User: The target is a dehydratase from Chloroflexota.
Target sequence: MWRTTKRPREALAKCSSRRARRSIRTRTARSWRFRPAPAFATRRHMMAVKWSEVSEGMQIPELKKNCSTQQLVLWAAGSGDFYQIHYDKDFAVGTGLPGLIVHGALKNAFLGQLVHDWIGNNGRIKKYGCSYRGMDYPNEDIICKGVVTRKYEEGGEKLVDLEVWTENPQGKKTTPGSATVRIDS
Starting minibinder: MRRRRAEEFIEAVREAVAEGPEDPEELIDELEEEYGADEVAEQLEVLMEAHRAKHGALNMTLDQFLEPLLFSPERFMESLLEAVRAELN

In silico complex, binder last:
């Protein structure tokens, strides 16, 4: 379902987005729901960020991804997204694309991992999402980045808003987004 | 009639993409402002139908189709036009 609402910040919550259909809140299933990847459950414990360490404008640690074509096939099978532009090169080229492209939903999952790696077990993602502004390709780096935009307390919770995004190797923001997290301690 | 409307919609999208929008949401909002949300949704479904018929796309939802359309390289848009011309009356 495609939406007519303009939404700089709230819209970024819907990758899904778009189209995707309407909305958020409440809405929905916002068209993209956070679903932790198995990698989030791999027991690699990082030192979780502490509330006192958070400041507005700080950059969170980067996450670098590089998807093989086999990984795109695995994502297709796991997600059910079998649109052939992601795993059948002859199809993708036949439709006019320069080759295979990485699923937008997979990049959304990378941004979820970026934020999860930062907060660790000391918090929870309240919401996050992204928009698709450019294509990324297998065997090319996808650099996930984030910056704290707001640190606040509301309703007894310690909250942080972030801008998050992916960059291609040329520095283009291919998948801009946002997140809100609760930090426990 | 379906073909002509779809061709006109493709041309509107091509013209808007040629202006170099930085935000795919702006592109879609402008199309909806000009044509209405219902017409845009209808024409996207017509494009998906033609695309499926020409290329045999499996399990393609509207959201999945929108991804390349939002950043439509010129060849992808031309391929859509060819599909519309070949598959619709």
Every structure and binding outcome here is computed rather than measured.

Does the binder mutation Phe76Leu enhance affinity over the starting design?

Model: No, predicted affinity is diminished, so the start remains the baseline. Phe76 rests against target Thr95 and Leu97, whereas leucine keeps only Leu97. The binder shifts, and its Glu67 loses a hydrogen bond to the backbone of target Gly104. The larger ring probably covers this patch better.

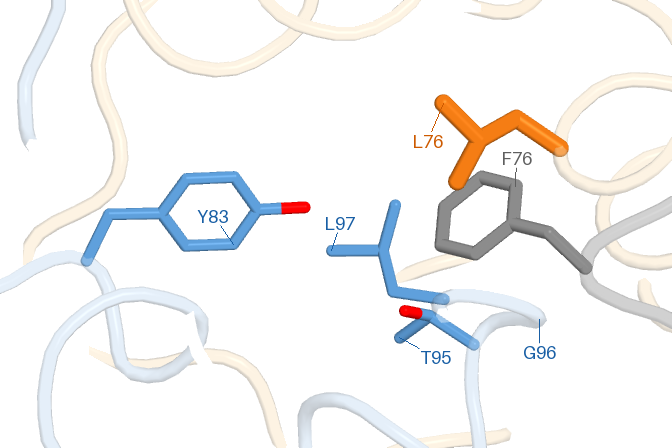
Phe76Leu near target Tyr83, Thr95 and Leu97, with the old side chain gray, the new one orange and target residues blue. In every panel, a dashed line is a polar contact in that particular model; a bond that most other predictions lack is treated as absent in the text.

User: Is Asp63Glu/Arg75Tyr favourable or unfavourable for binding?

Model: Strongly unfavourable, by prediction. In the baseline, Asp63 grazes target Arg19 and Arg75 lies against target Gly96. The variant has no reliable bound structure, so neither mutation can be singled out.

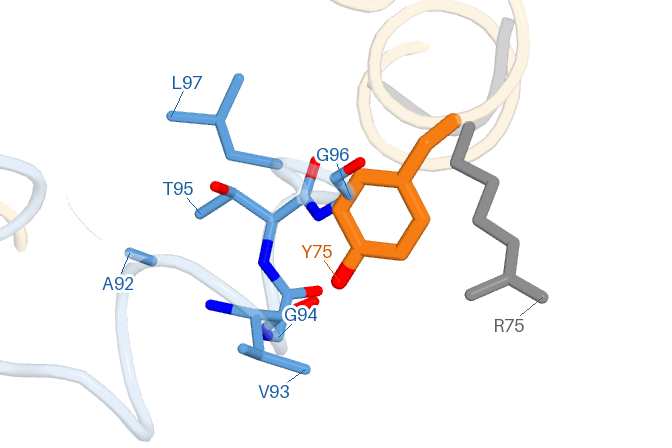
Arg75Tyr, overlaid on the earlier pose, near target Thr95, Gly96 and Leu97.

User: Does Ala57Asp/Arg75Lys improve recognition of the target?

Model: No, predicted recognition worsens sharply, with no dependable pose. Ala57 sits against target Tyr83 and Phe91, where a charged aspartate could be costly to bury. But the binder's Arg75, beside target Gly96, changes too, so the cause is uncertain.

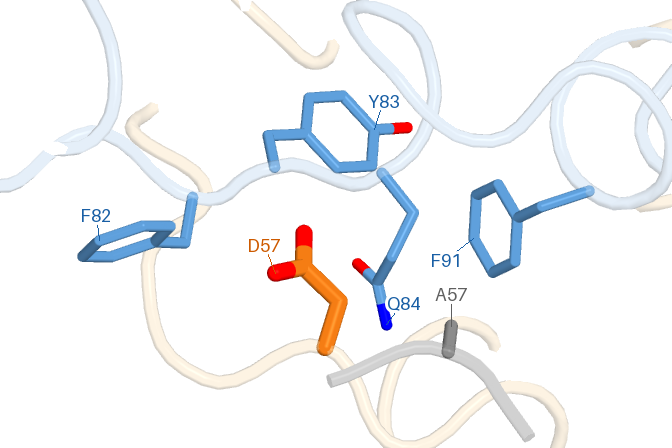
Ala57Asp near target Phe82, Tyr83, Gln84 and Phe91.

User: Would Arg75Gly be preferred over the baseline?

Model: Yes, it is predicted to bind better and becomes the baseline. Glycine only brushes target Thr95 and Gly96, but the binder repositions and its Gln64 gains a hydrogen bond to target Asp81. Removing a long side chain may let the binder settle more comfortably.

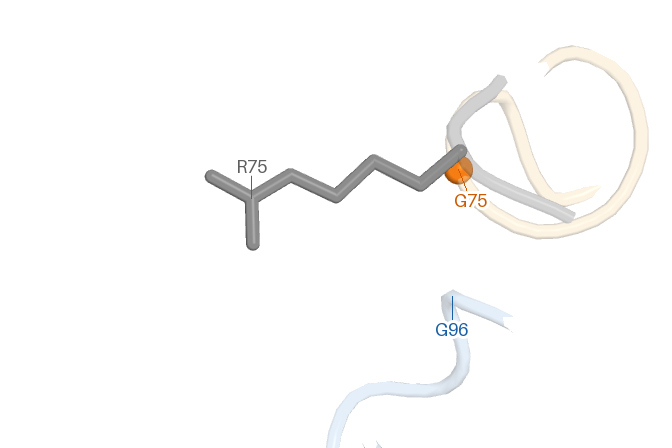
Arg75Gly beside target Gly96.

User: Does His55Gln show enhanced affinity?

Model: No, computed affinity is diminished. Both side chains contact target Phe91 and Thr95, and the shifted binder even adds contacts elsewhere, so the contacts don't explain the decline. Histidine's flat ring may simply fit better.

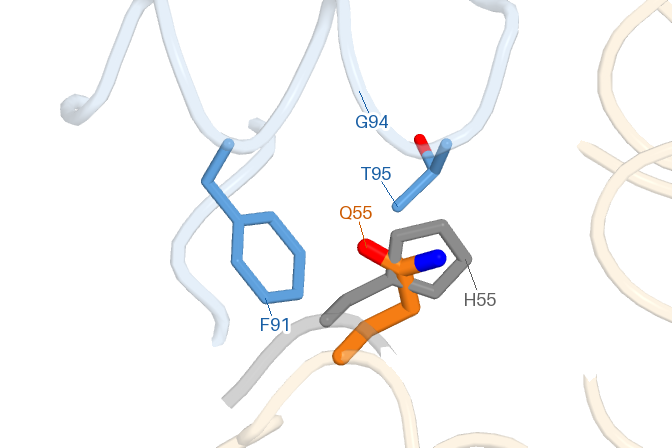
His55Gln near target Phe91, Gly94 and Thr95.

User: Is Pro68Arg favourable or unfavourable?

Model: Unfavourable, in the prediction. Proline nestles against target Tyr83 and Ile85. Arginine gives up Ile85, reaches target Leu97 and hydrogen-bonds to target Tyr83 and Thr95. Meanwhile, binder His51 loses its own hydrogen bond to that tyrosine, and binder His55 leaves target Phe91. A long, charged side chain seems to disrupt this largely hydrophobic site.

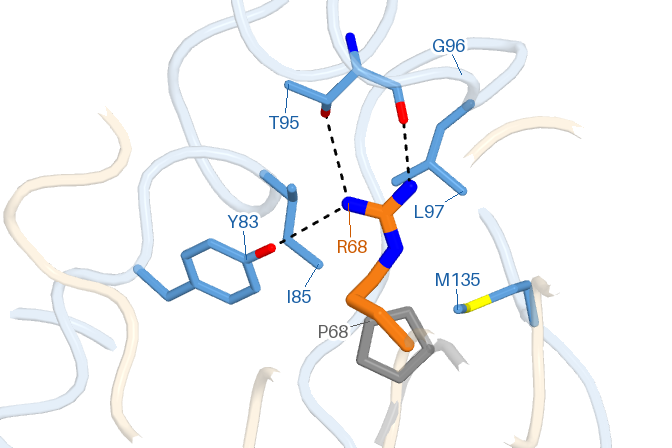
Pro68Arg near target Tyr83, Ile85, Thr95 and Leu97, with the old binder overlaid on the new pose.

User: Does His51Ile improve recognition?

Model: No, predicted recognition is far worse, and no convincing complex emerges. His51 hydrogen-bonds to target Tyr83 and leans on target Thr95. Isoleucine's side chain cannot make that bond, which suggests the histidine is an anchor.

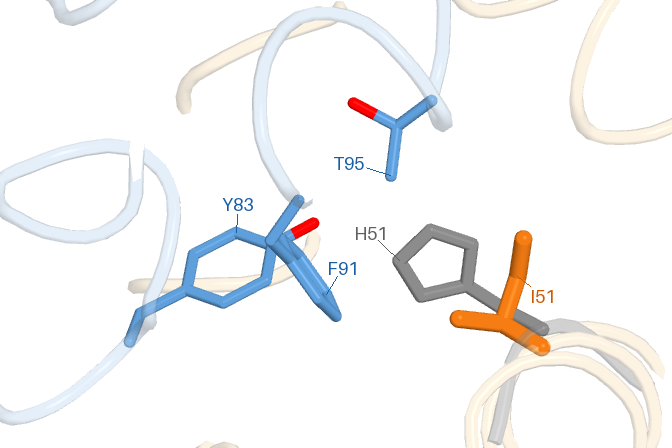
His51Ile, overlaid on the earlier pose, near target Tyr83, Phe91 and Thr95.

User: Would Glu25Asp be preferred?

Model: No; neither is predicted to bind better, so the baseline stays. Glu25 only skims target Arg9, Lys14 and Arg18, and the shorter aspartate skims just Arg9. Such glancing contacts probably contribute little.

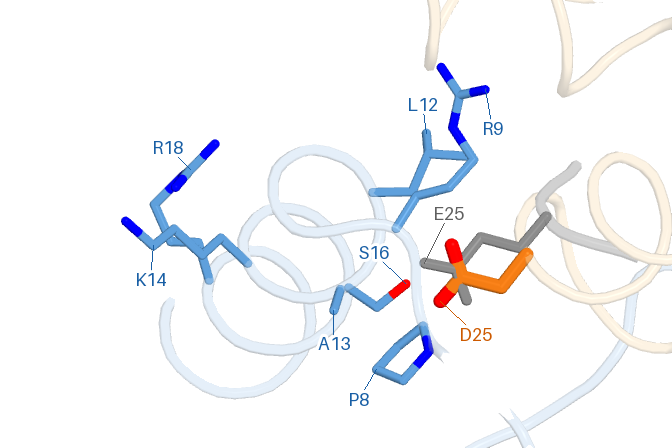
Glu25Asp near target Arg9, Lys14 and Arg18.

User: Does Phe71Lys show enhanced affinity?

Model: No, modelled affinity is diminished. Phe71 lies along target Tyr132, Arg133, Gly134 and Met135, while lysine retains only Met135. A broad ring likely covers this loop better than a flexible, charged chain.

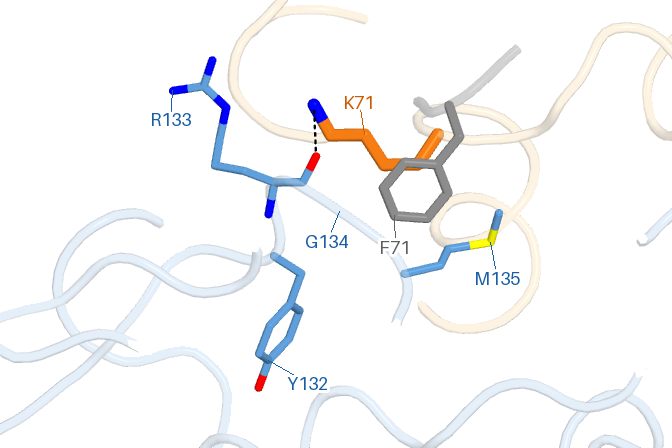
Phe71Lys beside target Tyr132 to Met135, with the old binder overlaid on the new pose.

User: Is Phe65Leu/Glu67Asp favourable or unfavourable?

Model: It is predicted to be very unfavourable, leaving no trustworthy pose. Phe65 hardly meets target Tyr83, while Glu67 hydrogen-bonds to the backbone of target Gly104. Aspartate might fall short of that backbone, or leucine might support the binder's fold less well; the two effects cannot be separated.

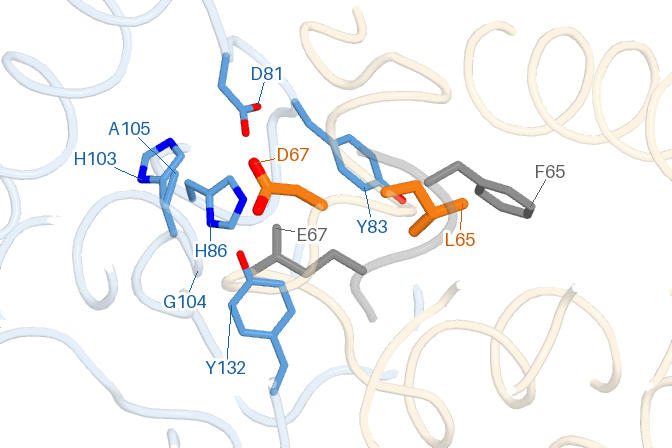
Phe65Leu/Glu67Asp, overlaid on the earlier pose, near target Tyr83, His103, Gly104 and Tyr132.

User: Does Gln64Glu improve recognition?

Model: Yes, predicted recognition improves, and the baseline now carries Arg75Gly/Gln64Glu. Glutamine hydrogen-bonds to target Asp81; glutamate bonds to target His86 instead, while still touching target Tyr83. As the binder shifts, its Asp23 forms a salt bridge with target Arg133 and its Leu58 pairs backbones with target Tyr83. These gains apparently outweigh the negative charge now close to Asp81 and the loss of binder Glu67's bond to target Gly104.

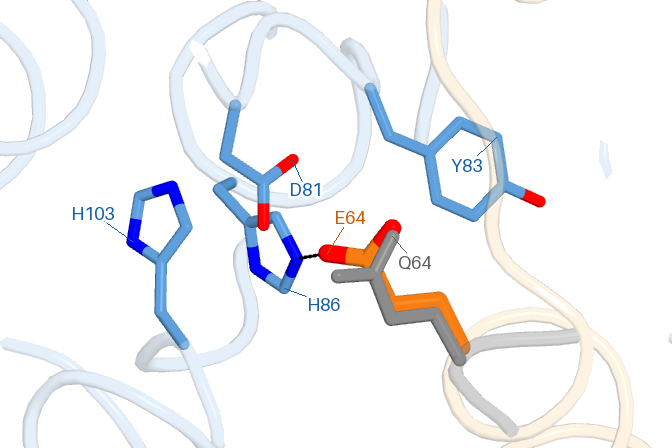
Gln64Glu near target Asp81, Tyr83 and His86, with the old binder overlaid on the new pose.

User: Would Glu67Gln/Ser72Phe be preferred?

Model: Yes, it is expected to bind better, and both mutations join the baseline. Ser72 scarcely reaches the target, whereas phenylalanine spreads across target Leu97, Pro98, Ile101, Met135 and Tyr137. Gln67 keeps glutamate's contact with target Tyr132 and adds Met135. Filling that hydrophobic patch is a plausible explanation, though neither mutation is tested alone.

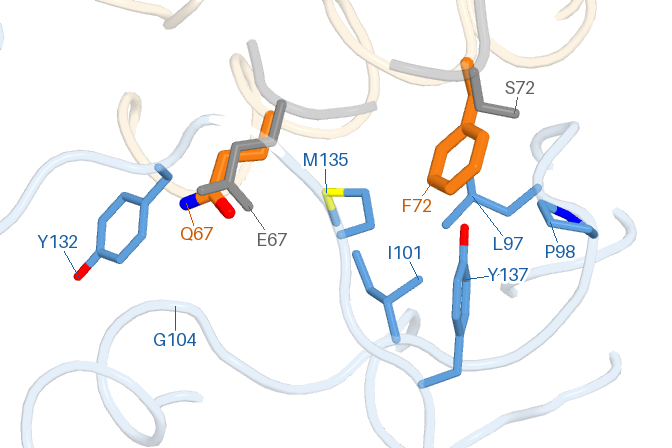
Glu67Gln/Ser72Phe near target Leu97, Pro98, Ile101, Tyr132, Met135 and Tyr137.

User: Does Glu22Ile/Asn59Lys show enhanced affinity?

Model: No, predicted affinity is greatly diminished. Glu22 forms a salt bridge with target Arg133, while isoleucine lies against target Arg9 instead. Asn59 hydrogen-bonds to the backbone of target Gly80, while lysine merely grazes that loop. Either lost polar interaction could matter.

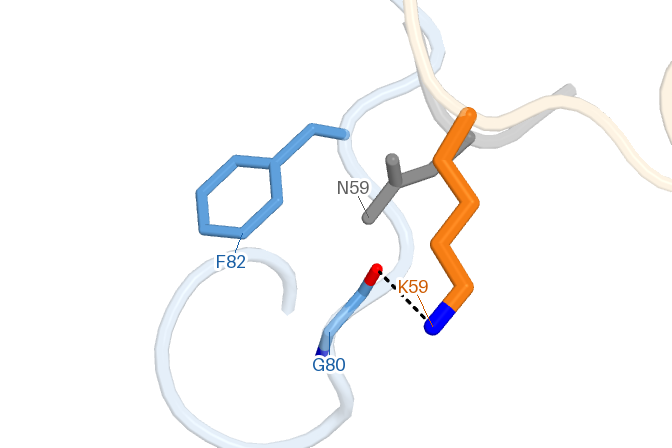
Asn59Lys near target Gly80 and Phe82, with the old binder overlaid on the new pose.

User: Is Leu58Val/Phe76Met favourable or unfavourable?

Model: Unfavourable, as modelled. Valine keeps leucine's backbone hydrogen bonds and its contact with target Phe82, but stops packing against target Gln84. Methionine retains target Thr95 and Leu97 and adds Gly96. Binder His51 and Glu64 also lose some packing. The result echoes Phe76Leu, hinting that position 76 prefers a ring, but valine may share the blame.

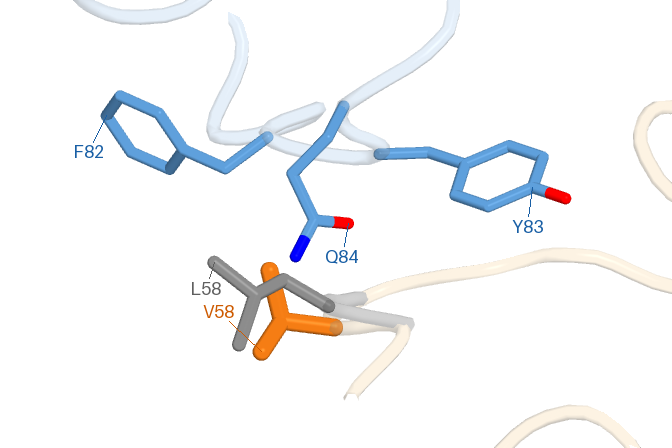
Leu58Val near target Phe82, Tyr83 and Gln84, with the old binder overlaid on the new pose.

User: Does Met60Pro/Pro68Leu improve recognition?

Model: Yes, computed recognition improves, and the baseline takes both mutations. Pro60 touches target Tyr83 as methionine does. Leu68 keeps proline's contacts with target Ile85 and Leu97 and adds Tyr83, although binder Leu58 loses its backbone pairing with that tyrosine. Leucine may fill the site without arginine's charge, and Pro60 may stiffen its loop; their separate contributions are unknown.

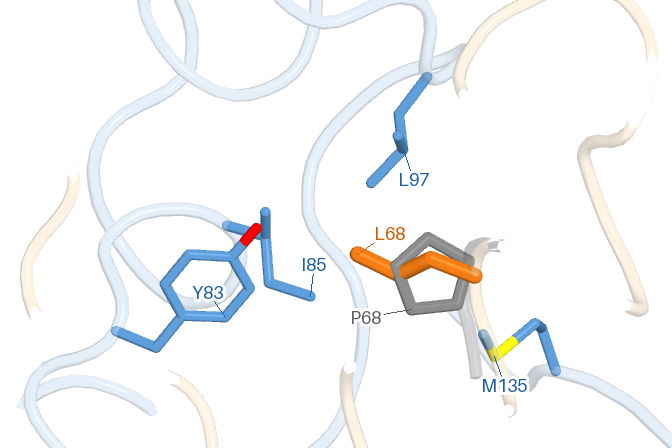
Pro68Leu near target Tyr83, Ile85 and Leu97, with the old binder overlaid on the new pose.

User: Would His51Ser/Leu68Ile be preferred?

Model: No, the baseline is predicted to bind far better. Serine makes no lasting target contact, forfeiting histidine's hydrogen bond to target Tyr83 and its packing there and at Thr95. Isoleucine touches the same target residues as leucine. Given His51Ile, losing the histidine is the likelier cause, though isoleucine's shape could contribute.

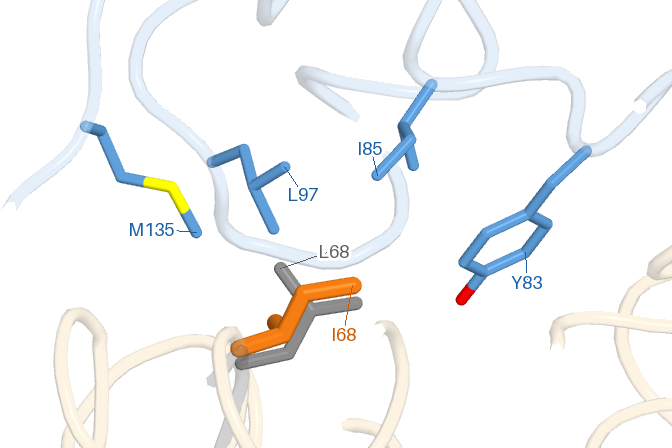
Leu68Ile near target Tyr83, Ile85 and Leu97, with the old binder overlaid on the new pose.

User: Does Leu58Asp/Gln67Glu show enhanced affinity?

Model: No, predicted affinity is comparable, so neither mutation is kept. Asp58 stops packing against target Gln84 but preserves the backbone hydrogen bond to it and the contact with target Phe82. Either residue at 67 touches target Tyr132. Both positions seem tolerant, unless the effects cancel.

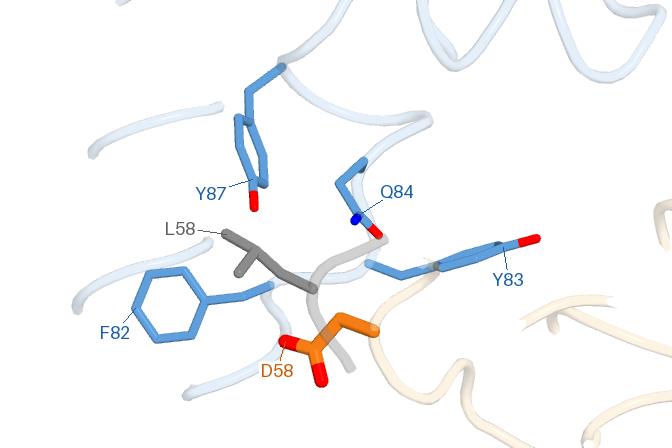
Leu58Asp near target Phe82, Tyr83, Gln84 and Tyr87.

User: Is Pro24Trp favourable or unfavourable?

Model: Neither; it looks neutral in the prediction, and the baseline stands. Proline contacts target Tyr132, whereas tryptophan lies against target Arg25 and Thr28. The shifted binder gains other contacts around target Ser23 to Arg25, but its Asp23 leaves target Ser131. The exchange appears roughly even.

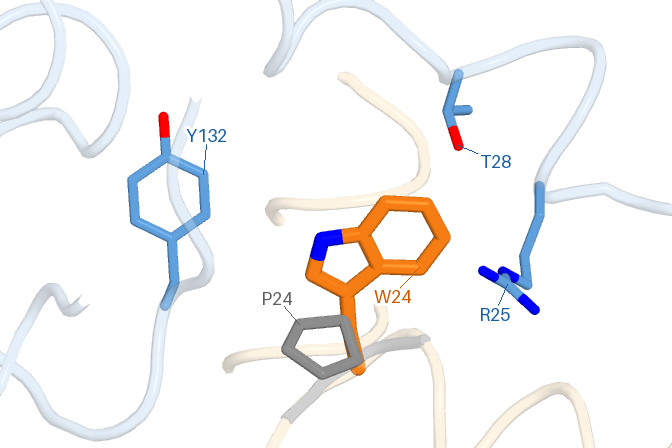
Pro24Trp near target Arg25, Thr28 and Tyr132, with the old binder overlaid on the new pose.

User: Which candidate is best overall?

Model: The one carrying Met60Pro/Gln64Glu/Glu67Gln/Pro68Leu/Ser72Phe/Arg75Gly. It has a confidently modelled interface and is predicted to bind far better than the start.
Final sequence: MRRRRAEEFIEAVREAVAEGPEDPEELIDELEEEYGADEVAEQLEVLMEAHRAKHGALNPTLDEFLQLLLFFPEGFMESLLEAVRAELN

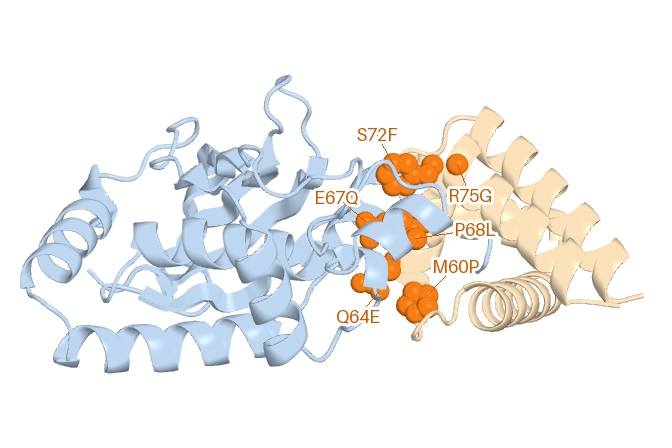
The whole final complex, with the target pale blue, the binder pale orange and side chains that differ from the start as orange spheres.

User: What does this target want from a binder?

Model: The predictions favour a hydrophobic centre with well-placed polar anchors. On the binder, that means leucine at 68 against target Tyr83, Ile85 and Leu97, together with phenylalanines at 71, 72 and 76. These rings cover the target's Tyr132 to Met135 loop, its Leu97, Pro98 and Ile101 patch, and its Thr95, respectively. The support for Leu68 and Phe72, like that for Pro60, comes from paired mutations.

The favoured polar residues are binder His51, bonded to target Tyr83; His55, against target Phe91 and Thr95; and Glu64, bonded to target His86. Binder Glu22, Asp23 and Glu26 offer negative charges to target Arg133, while the backbone at binder positions 56 and 58 hydrogen-bonds to target Gln84. Glycine suits binder position 75, and positions 24 and 25 appear more forgiving.

The predictions argue against replacing either histidine, putting long positive side chains at 68 or 71, or shrinking Phe76. Extra hydrogen bonds alone are no guarantee: Arg68 makes new ones, yet displaces existing contacts and is predicted to bind worse.